# Nanobody substitutions at the interface with peptidoglycan-associated lipoprotein

The target was peptidoglycan-associated lipoprotein from *Pasteurella multocida*.

Target sequence: CGSSKKDESAGQMFGGYSVQDLQQRYNTVYFGFDKYNIEGEYVQILDAHAAFLNATPATKVVVEGNTDERGTPEYNIALGQRRADAVKHYLSAKGVQAGQVSTVSYGEEKPAVLGHDEAAYSKNRRAVLAY

Starting nanobody, numbered sequentially along the chain: EVQLVESGGGLVQPGGSLRLSCAASGRTISNFAMAWYRQAPGKGRELVAGINPFGNTNYADSVKGRFTISRDNAKNTLYLQMNSLRPEDTAVYYCAADDVAGGIPRLSDPGAFDYWGQGTLVTVSS

The predicted pose of the binder on its target:
Amino acid sequence: CGSSKKDESAGQMFGGYSVQDLQQRYNTVYFGFDKYNIEGEYVQILDAHAAFLNATPATKVVVEGNTDERGTPEYNIALGQRRADAVKHYLSAKGVQAGQVSTVSYGEEKPAVLGHDEAAYSKNRRAVLAY
Amino acid sequence: EVQLVESGGGLVQPGGSLRLSCAASGRTISNFAMAWYRQAPGKGRELVAGINPFGNTNYADSVKGRFTISRDNAKNTLYLQMNSLRPEDTAVYYCAADDVAGGIPRLSDPGAFDYWGQGTLVTVSS
Repeated sequence: CGSSKKDESAGQMFGGYSVQDLQQRYNTVYFGFDKYNIEGEYVQILDAHAAFLNATPATKVVVEGNTDERGTPEYNIALGQRRADAVKHYLSAKGVQAGQVSTVSYGEEKPAVLGHDEAAYSKNRRAVLAY
Repeated sequence: EVQLVESGGGLVQPGGSLRLSCAASGRTISNFAMAWYRQAPGKGRELVAGINPFGNTNYADSVKGRFTISRDNAKNTLYLQMNSLRPEDTAVYYCAADDVAGGIPRLSDPGAFDYWGQGTLVTVSS
């Protein structure tokens, strides 16, 4: 489209993905109920984010941890933080500098999908890489 | 639209093998996450094996080493090779698919898949 921004490498690929796709399409990691481990289907995309961040030291990302509504708000703030931290630790293991990655937990406060069933809950158990 | 049609189910003795096929039509599956799920009587659907377009796979612990998921993008078909079958593998097996353009689905979450086949029955009995 008609973007006038030229401070990024247009068309540059990381792990086979464009920067636009990483930032807009492949920026979310989902989790099982009460879990914060990184499942294998997200490894390749997180490697791509790490490659992008390593290539662009001035670029920063906020990893936003989220939960579904089950449990107390206090429990869910902590779980969201563990999810965000898991992603940050993964990126750090791939060489990303700590100063490029911040974490925040929203717990249950920012659902992606409203609802009280597993279809909604599964979409809310997530960490989002926000650039 | 994507339509998924499973085939290859049947009756087999313990220790036997079957190969399930899932023929896709309407759209090519090259950009889809695909999975085999199964549902035994009285139980919920569970992931058997999944594969995303990037080559990452996920297998249920109960089938690791015995089942292999694969896809053939040229034939627009997903496969499940099932070896060393056991009575507890008896279930209806479903093919599922989701377009990754909306993000990478968690393969073990059945709610992440928009498209489902009708199922094929596998019975493992002596």

Every structure and binding outcome described here came from computation rather than experimental measurement.

## CDR2 and CDR1

N52R, in CDR2, was predicted to bind far worse than the starting design, which served as the running best. Binder Asn52 had only grazed target Glu41, and with arginine there the complex could not be modelled reliably. A positive charge might seem suited to a nearby glutamate, but the long side chain may have lacked room. The substitution was dropped.

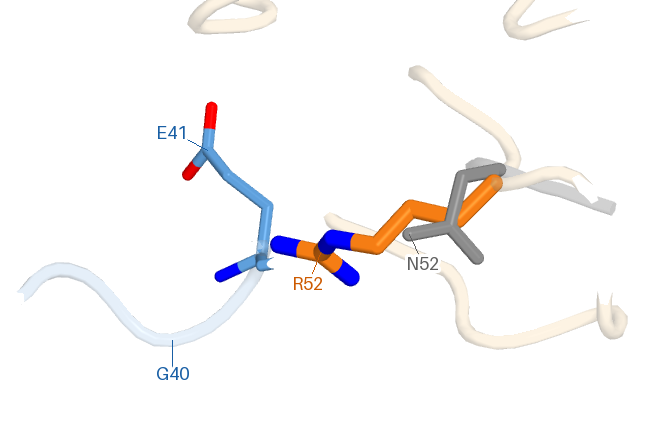
N52R is shown with target Gly40 and Glu41, with the old side chain in gray, the new one in orange and target residues in blue. In every panel, a dashed line is a polar contact in that particular model; the discussion ignores those that don't recur across predictions.

As for I29L, in CDR1, the binder ended up with slightly weaker predicted binding, and isoleucine was retained. Neither side chain made a consistent contact with the target. Elsewhere, binder Asn56 gained contacts with target Gly40 and Gln44, and binder Arg106 with target Gly32, while binder Ala101 lost its backbone hydrogen bond to target Arg25. These indirect shifts did not clearly explain the small decline.

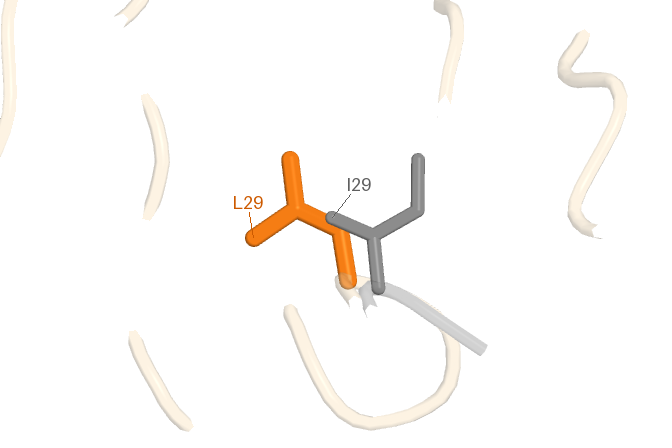
I29L is shown with no target residue near enough to be drawn.

## CDR3 against target Glu39 to Tyr42

When R106S was assessed, the binder was predicted to underperform the running best by a wide margin. Binder Arg106 had rested against target Tyr30, Phe31 and Glu39, forming a salt bridge with Glu39 and a backbone hydrogen bond to Tyr42. The serine variant had no dependable docked arrangement. Short and uncharged, serine probably could replace neither the packing nor the ion pair. Arginine stayed, despite lying near the like charge of target Arg125.

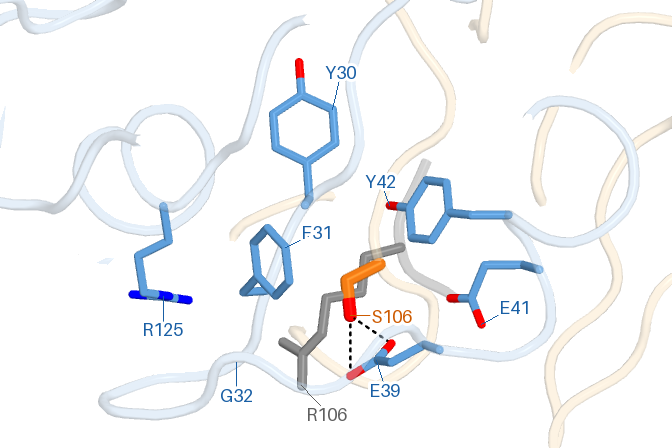
R106S is shown among target Tyr30, Phe31, Gly32, Glu39, Glu41, Tyr42 and Arg125.

The L107F variant was expected to lose affinity for the target and was not carried forward. Like leucine, phenylalanine lay against target Glu41 and made a backbone hydrogen bond to it. The differences arose elsewhere. Binder Asn56 shifted from target Glu41 to Gln44, and binder Phe54 and Gly102 gained contacts with target Ile45 and Tyr30, respectively. Meanwhile, binder Ile104 lost its packing against target Tyr26, and binder Ala101 its bond to target Arg25. The larger ring may have nudged the loops into a poorer fit.

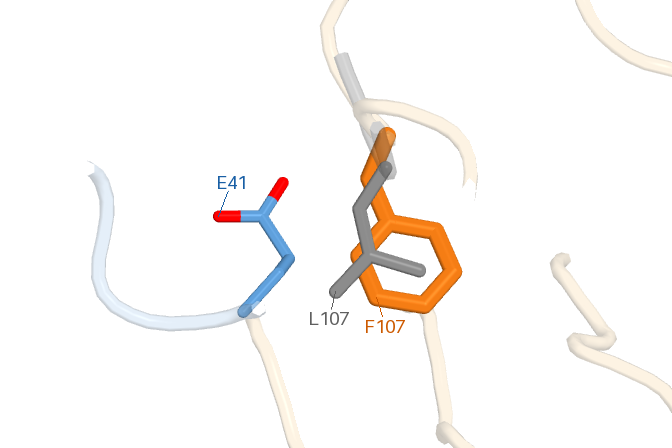
L107F is shown beside target Glu41.

For L107R, the computed verdict was a large loss, so leucine remained. The packing and backbone bond of binder Leu107 to target Glu41 gave way to a complex too uncertain to interpret. Offering that glutamate an opposite charge again did not help. Together with the phenylalanine result, this suggested that position 107 suited a compact aliphatic side chain better than a longer or bulkier one.

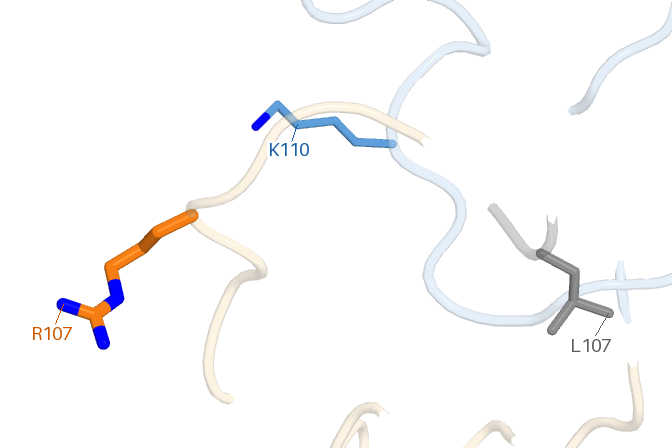
L107R is shown with target Lys110, with the old binder superimposed on the new pose.

The R106P variant's predicted engagement with the target faded sharply, and the running best stood. The binder could no longer be placed with confidence. Like serine, proline lacked the charge to pair with target Glu39 and the reach to cover Tyr30 and Phe31, a likely shared cause of the two losses. Its ring also restricts the backbone and removes the amide hydrogen, which may have disturbed the bond to target Tyr42.

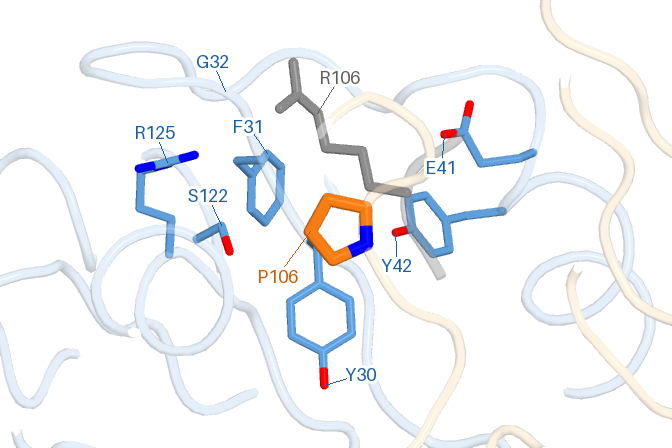
R106P is shown among target Tyr30, Phe31, Gly32, Glu41, Tyr42, Ser122 and Arg125.

## CDR3 near target Arg25 and the CDR2 flank

A101V, compared with the running best, was predicted to be about equivalent and was not adopted. Binder Ala101 had made a backbone hydrogen bond to target Arg25, whereas valine only brushed that residue. Binder Asn56 gained packing against target Gln44, and binder Asp109 no longer sat close to the like charge of target Glu118. These changes may have offset one another.

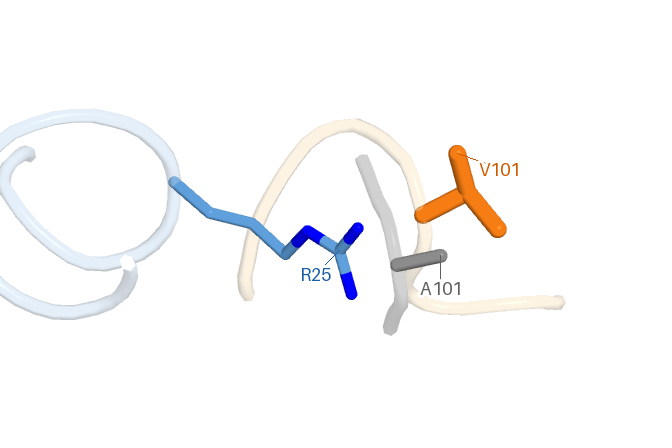
A101V is shown beside target Arg25.

As for N52W, the binder ended up binding worse in the prediction, and asparagine was kept. Binder Asn52 had made only marginal contact with target Glu41, yet the tryptophan variant yielded no trustworthy complex. Arginine and tryptophan differ in chemistry but are both large, so limited space was a plausible explanation for both results.

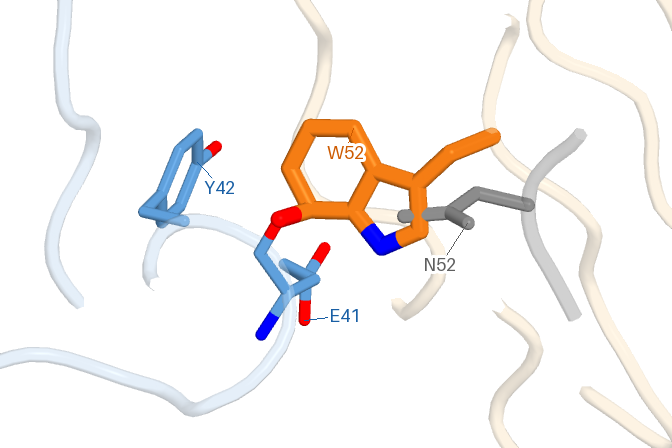
N52W is shown with target Glu41 and Tyr42.

On assessment of F54I, the modelled binder performed much like the running best, which stayed unchanged. Binder Phe54 had leaned on target Tyr17, and isoleucine preserved that contact while also reaching Gln44. Hydrogen bonds appeared from binder Asn56, Asp99 and Gly102 to target Gln44, Arg25 and Tyr30, respectively. In exchange, binder Asn56, Ala101 and Ile104 lost their respective contacts with target Glu41, Arg25 and Ile45. A hydrophobic side chain appeared sufficient at position 54, even without an aromatic ring.

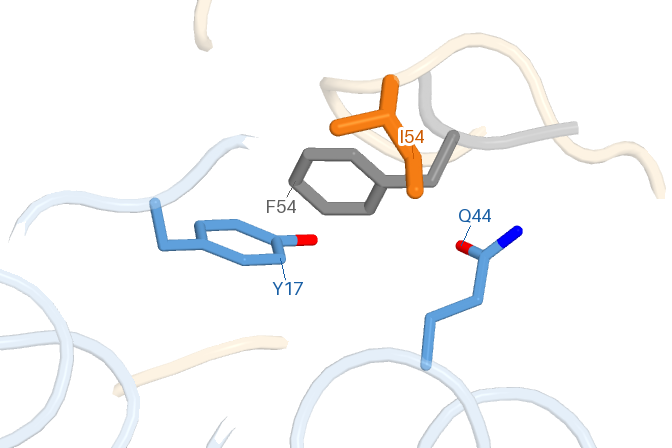
F54I is shown with target Tyr17 and Gln44.

The A101R variant was predicted to keep roughly the affinity of the running best and was set aside. Like valine, arginine lost the backbone bond to target Arg25 and merely skimmed it. In CDR2, binder Asn52 and Asn56 gained hydrogen bonds to target Gln44, Asn56 left target Glu41, and binder Phe54 reached target Ile45. The similar outcomes for alanine, valine and arginine implied that this side chain contributed little.

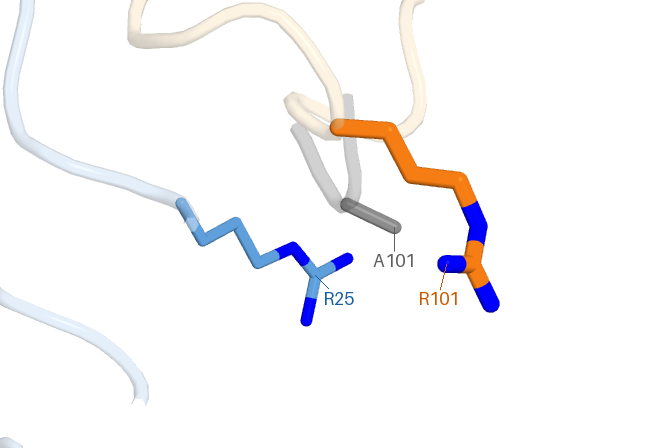
A101R is shown beside target Arg25.

For V100T, the computed verdict was a gain, and this variant became the running best. Binder Val100 had scarcely met target Arg25 and Tyr26, whereas threonine formed both backbone and side-chain hydrogen bonds to Arg25. Binder Asp99, Gly102 and Pro105 added backbone bonds to target Arg25, Tyr30 and Tyr42, respectively. Binder Ala101 and Asp109 lost their bonds to target Arg25 and Ser122, and binder Ile104 its packing against target Ile45. Threonine resembles valine in shape but carries a hydroxyl, which probably gave the arginine a polar partner without added bulk.

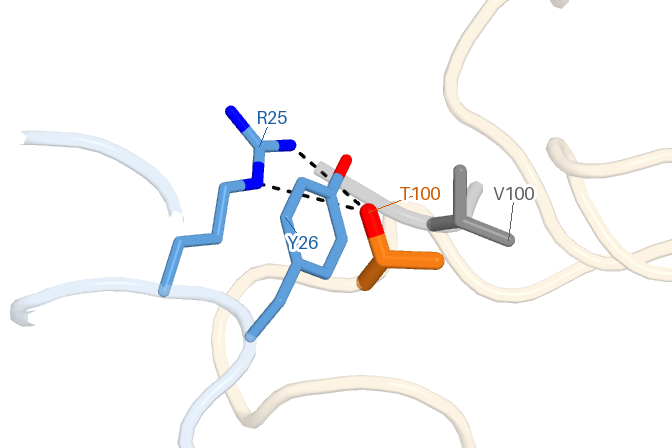
V100T is shown with target Arg25 and Tyr26.

With N56F added to the Thr100 design, predicted engagement with the target intensified, and both substitutions were carried forward. In that design, binder Asn56 had hydrogen-bonded to target Gln44. Phenylalanine instead settled against target Gly40 and Glu41 at the start of a helix. Binder Asp109 regained its bond to target Ser122, while binder Pro105 lost its bond to target Tyr42 and binder Arg106 its packing against target Gly32. Glycine leaves the helix backbone accessible, and covering it with a flat ring may have been worth more than the polar contact.

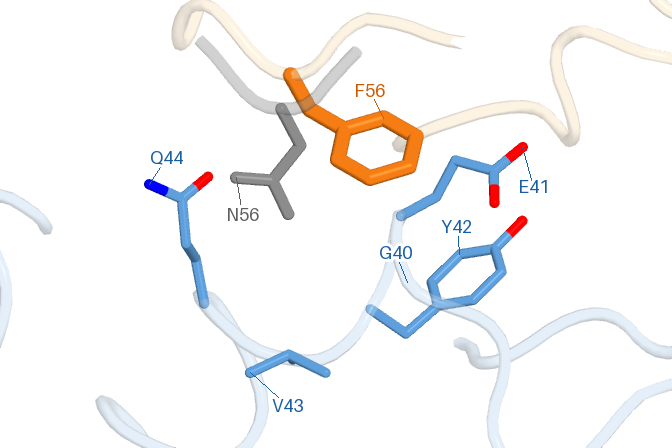
N56F is shown with target Gly40, Glu41, Tyr42, Val43 and Gln44.

## The middle of CDR3 and the target tyrosines

P105M was predicted to be slightly better than the running best and joined V100T and N56F. Binder Pro105 had lain at the fringe of target Glu41 and Tyr42, whereas methionine packed against target Tyr30 and Lys123. Binder Phe54 also reached target Gln44, and binder Asp109 exchanged its hydrogen bond to target Ser122 for packing. The flexible, nonpolar methionine plausibly suited the tyrosine ring and the hydrocarbon portion of the lysine.

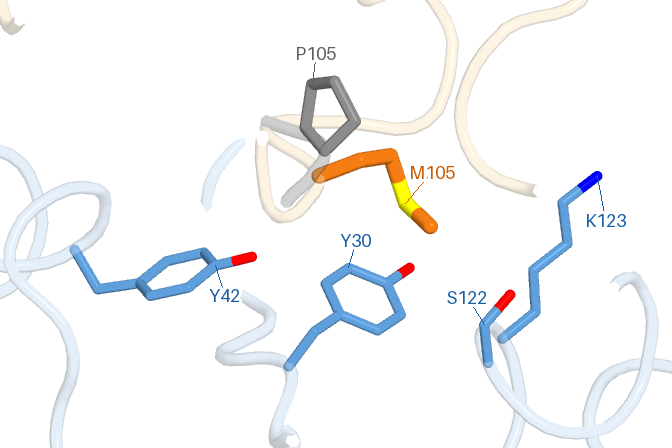
P105M is shown with target Tyr30, Tyr42, Ser122 and Lys123.

As for G103I, the binder ended up with far weaker predicted binding, and glycine was retained. Binder Gly103 had made only glancing contact with target Arg25 and Tyr26, and the isoleucine variant gave no reliable binding geometry. The contacts alone did not explain the loss. A branched side chain may have crowded the target or prevented a backbone turn that glycine allowed.

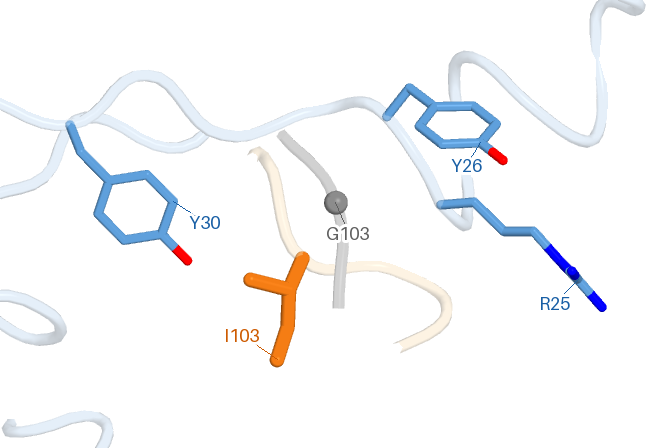
G103I is shown with target Arg25, Tyr26 and Tyr30.

## The interface as a whole

The best design overall combined V100T, N56F and P105M. Its interface was modelled with confidence, and it was predicted to bind far better than the starting nanobody.

Final sequence: EVQLVESGGGLVQPGGSLRLSCAASGRTISNFAMAWYRQAPGKGRELVAGINPFGFTNYADSVKGRFTISRDNAKNTLYLQMNSLRPEDTAVYYCAADDTAGGIMRLSDPGAFDYWGQGTLVTVSS

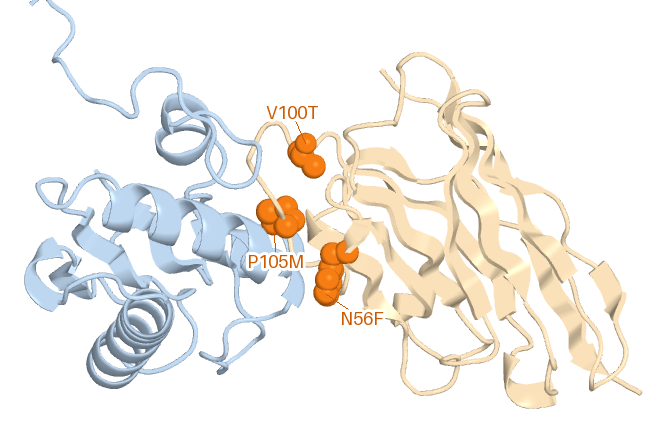
The final complex is shown with the target in pale blue, the binder in pale orange and the side chains that differ from the start as orange spheres.

The predictions favored an interface carried mainly by CDR3. Binder position 106 was best served by arginine, which paired with target Glu39 and lay against Tyr30, Phe31 and Tyr42. Binder Leu107 held target Glu41 through packing and a backbone bond. Binder Ile104 covered target Tyr26 and Tyr42, and binder Asp109 formed a salt bridge with target Arg125 in the final model, although neither position was varied.

Around this core, the predictions favored a small hydroxyl-bearing residue at binder position 100 for target Arg25, an aromatic ring at 56 over target Gly40 and Glu41, and, more modestly, a flexible nonpolar chain at 105 for target Tyr30 and Lys123. Binder position 54 accepted either hydrophobic residue examined, and 101 tolerated differences in size and charge. The predictions argued against replacing binder Arg106, enlarging binder Asn52, Gly103 or Leu107, and introducing arginine merely because target Glu41 lay nearby.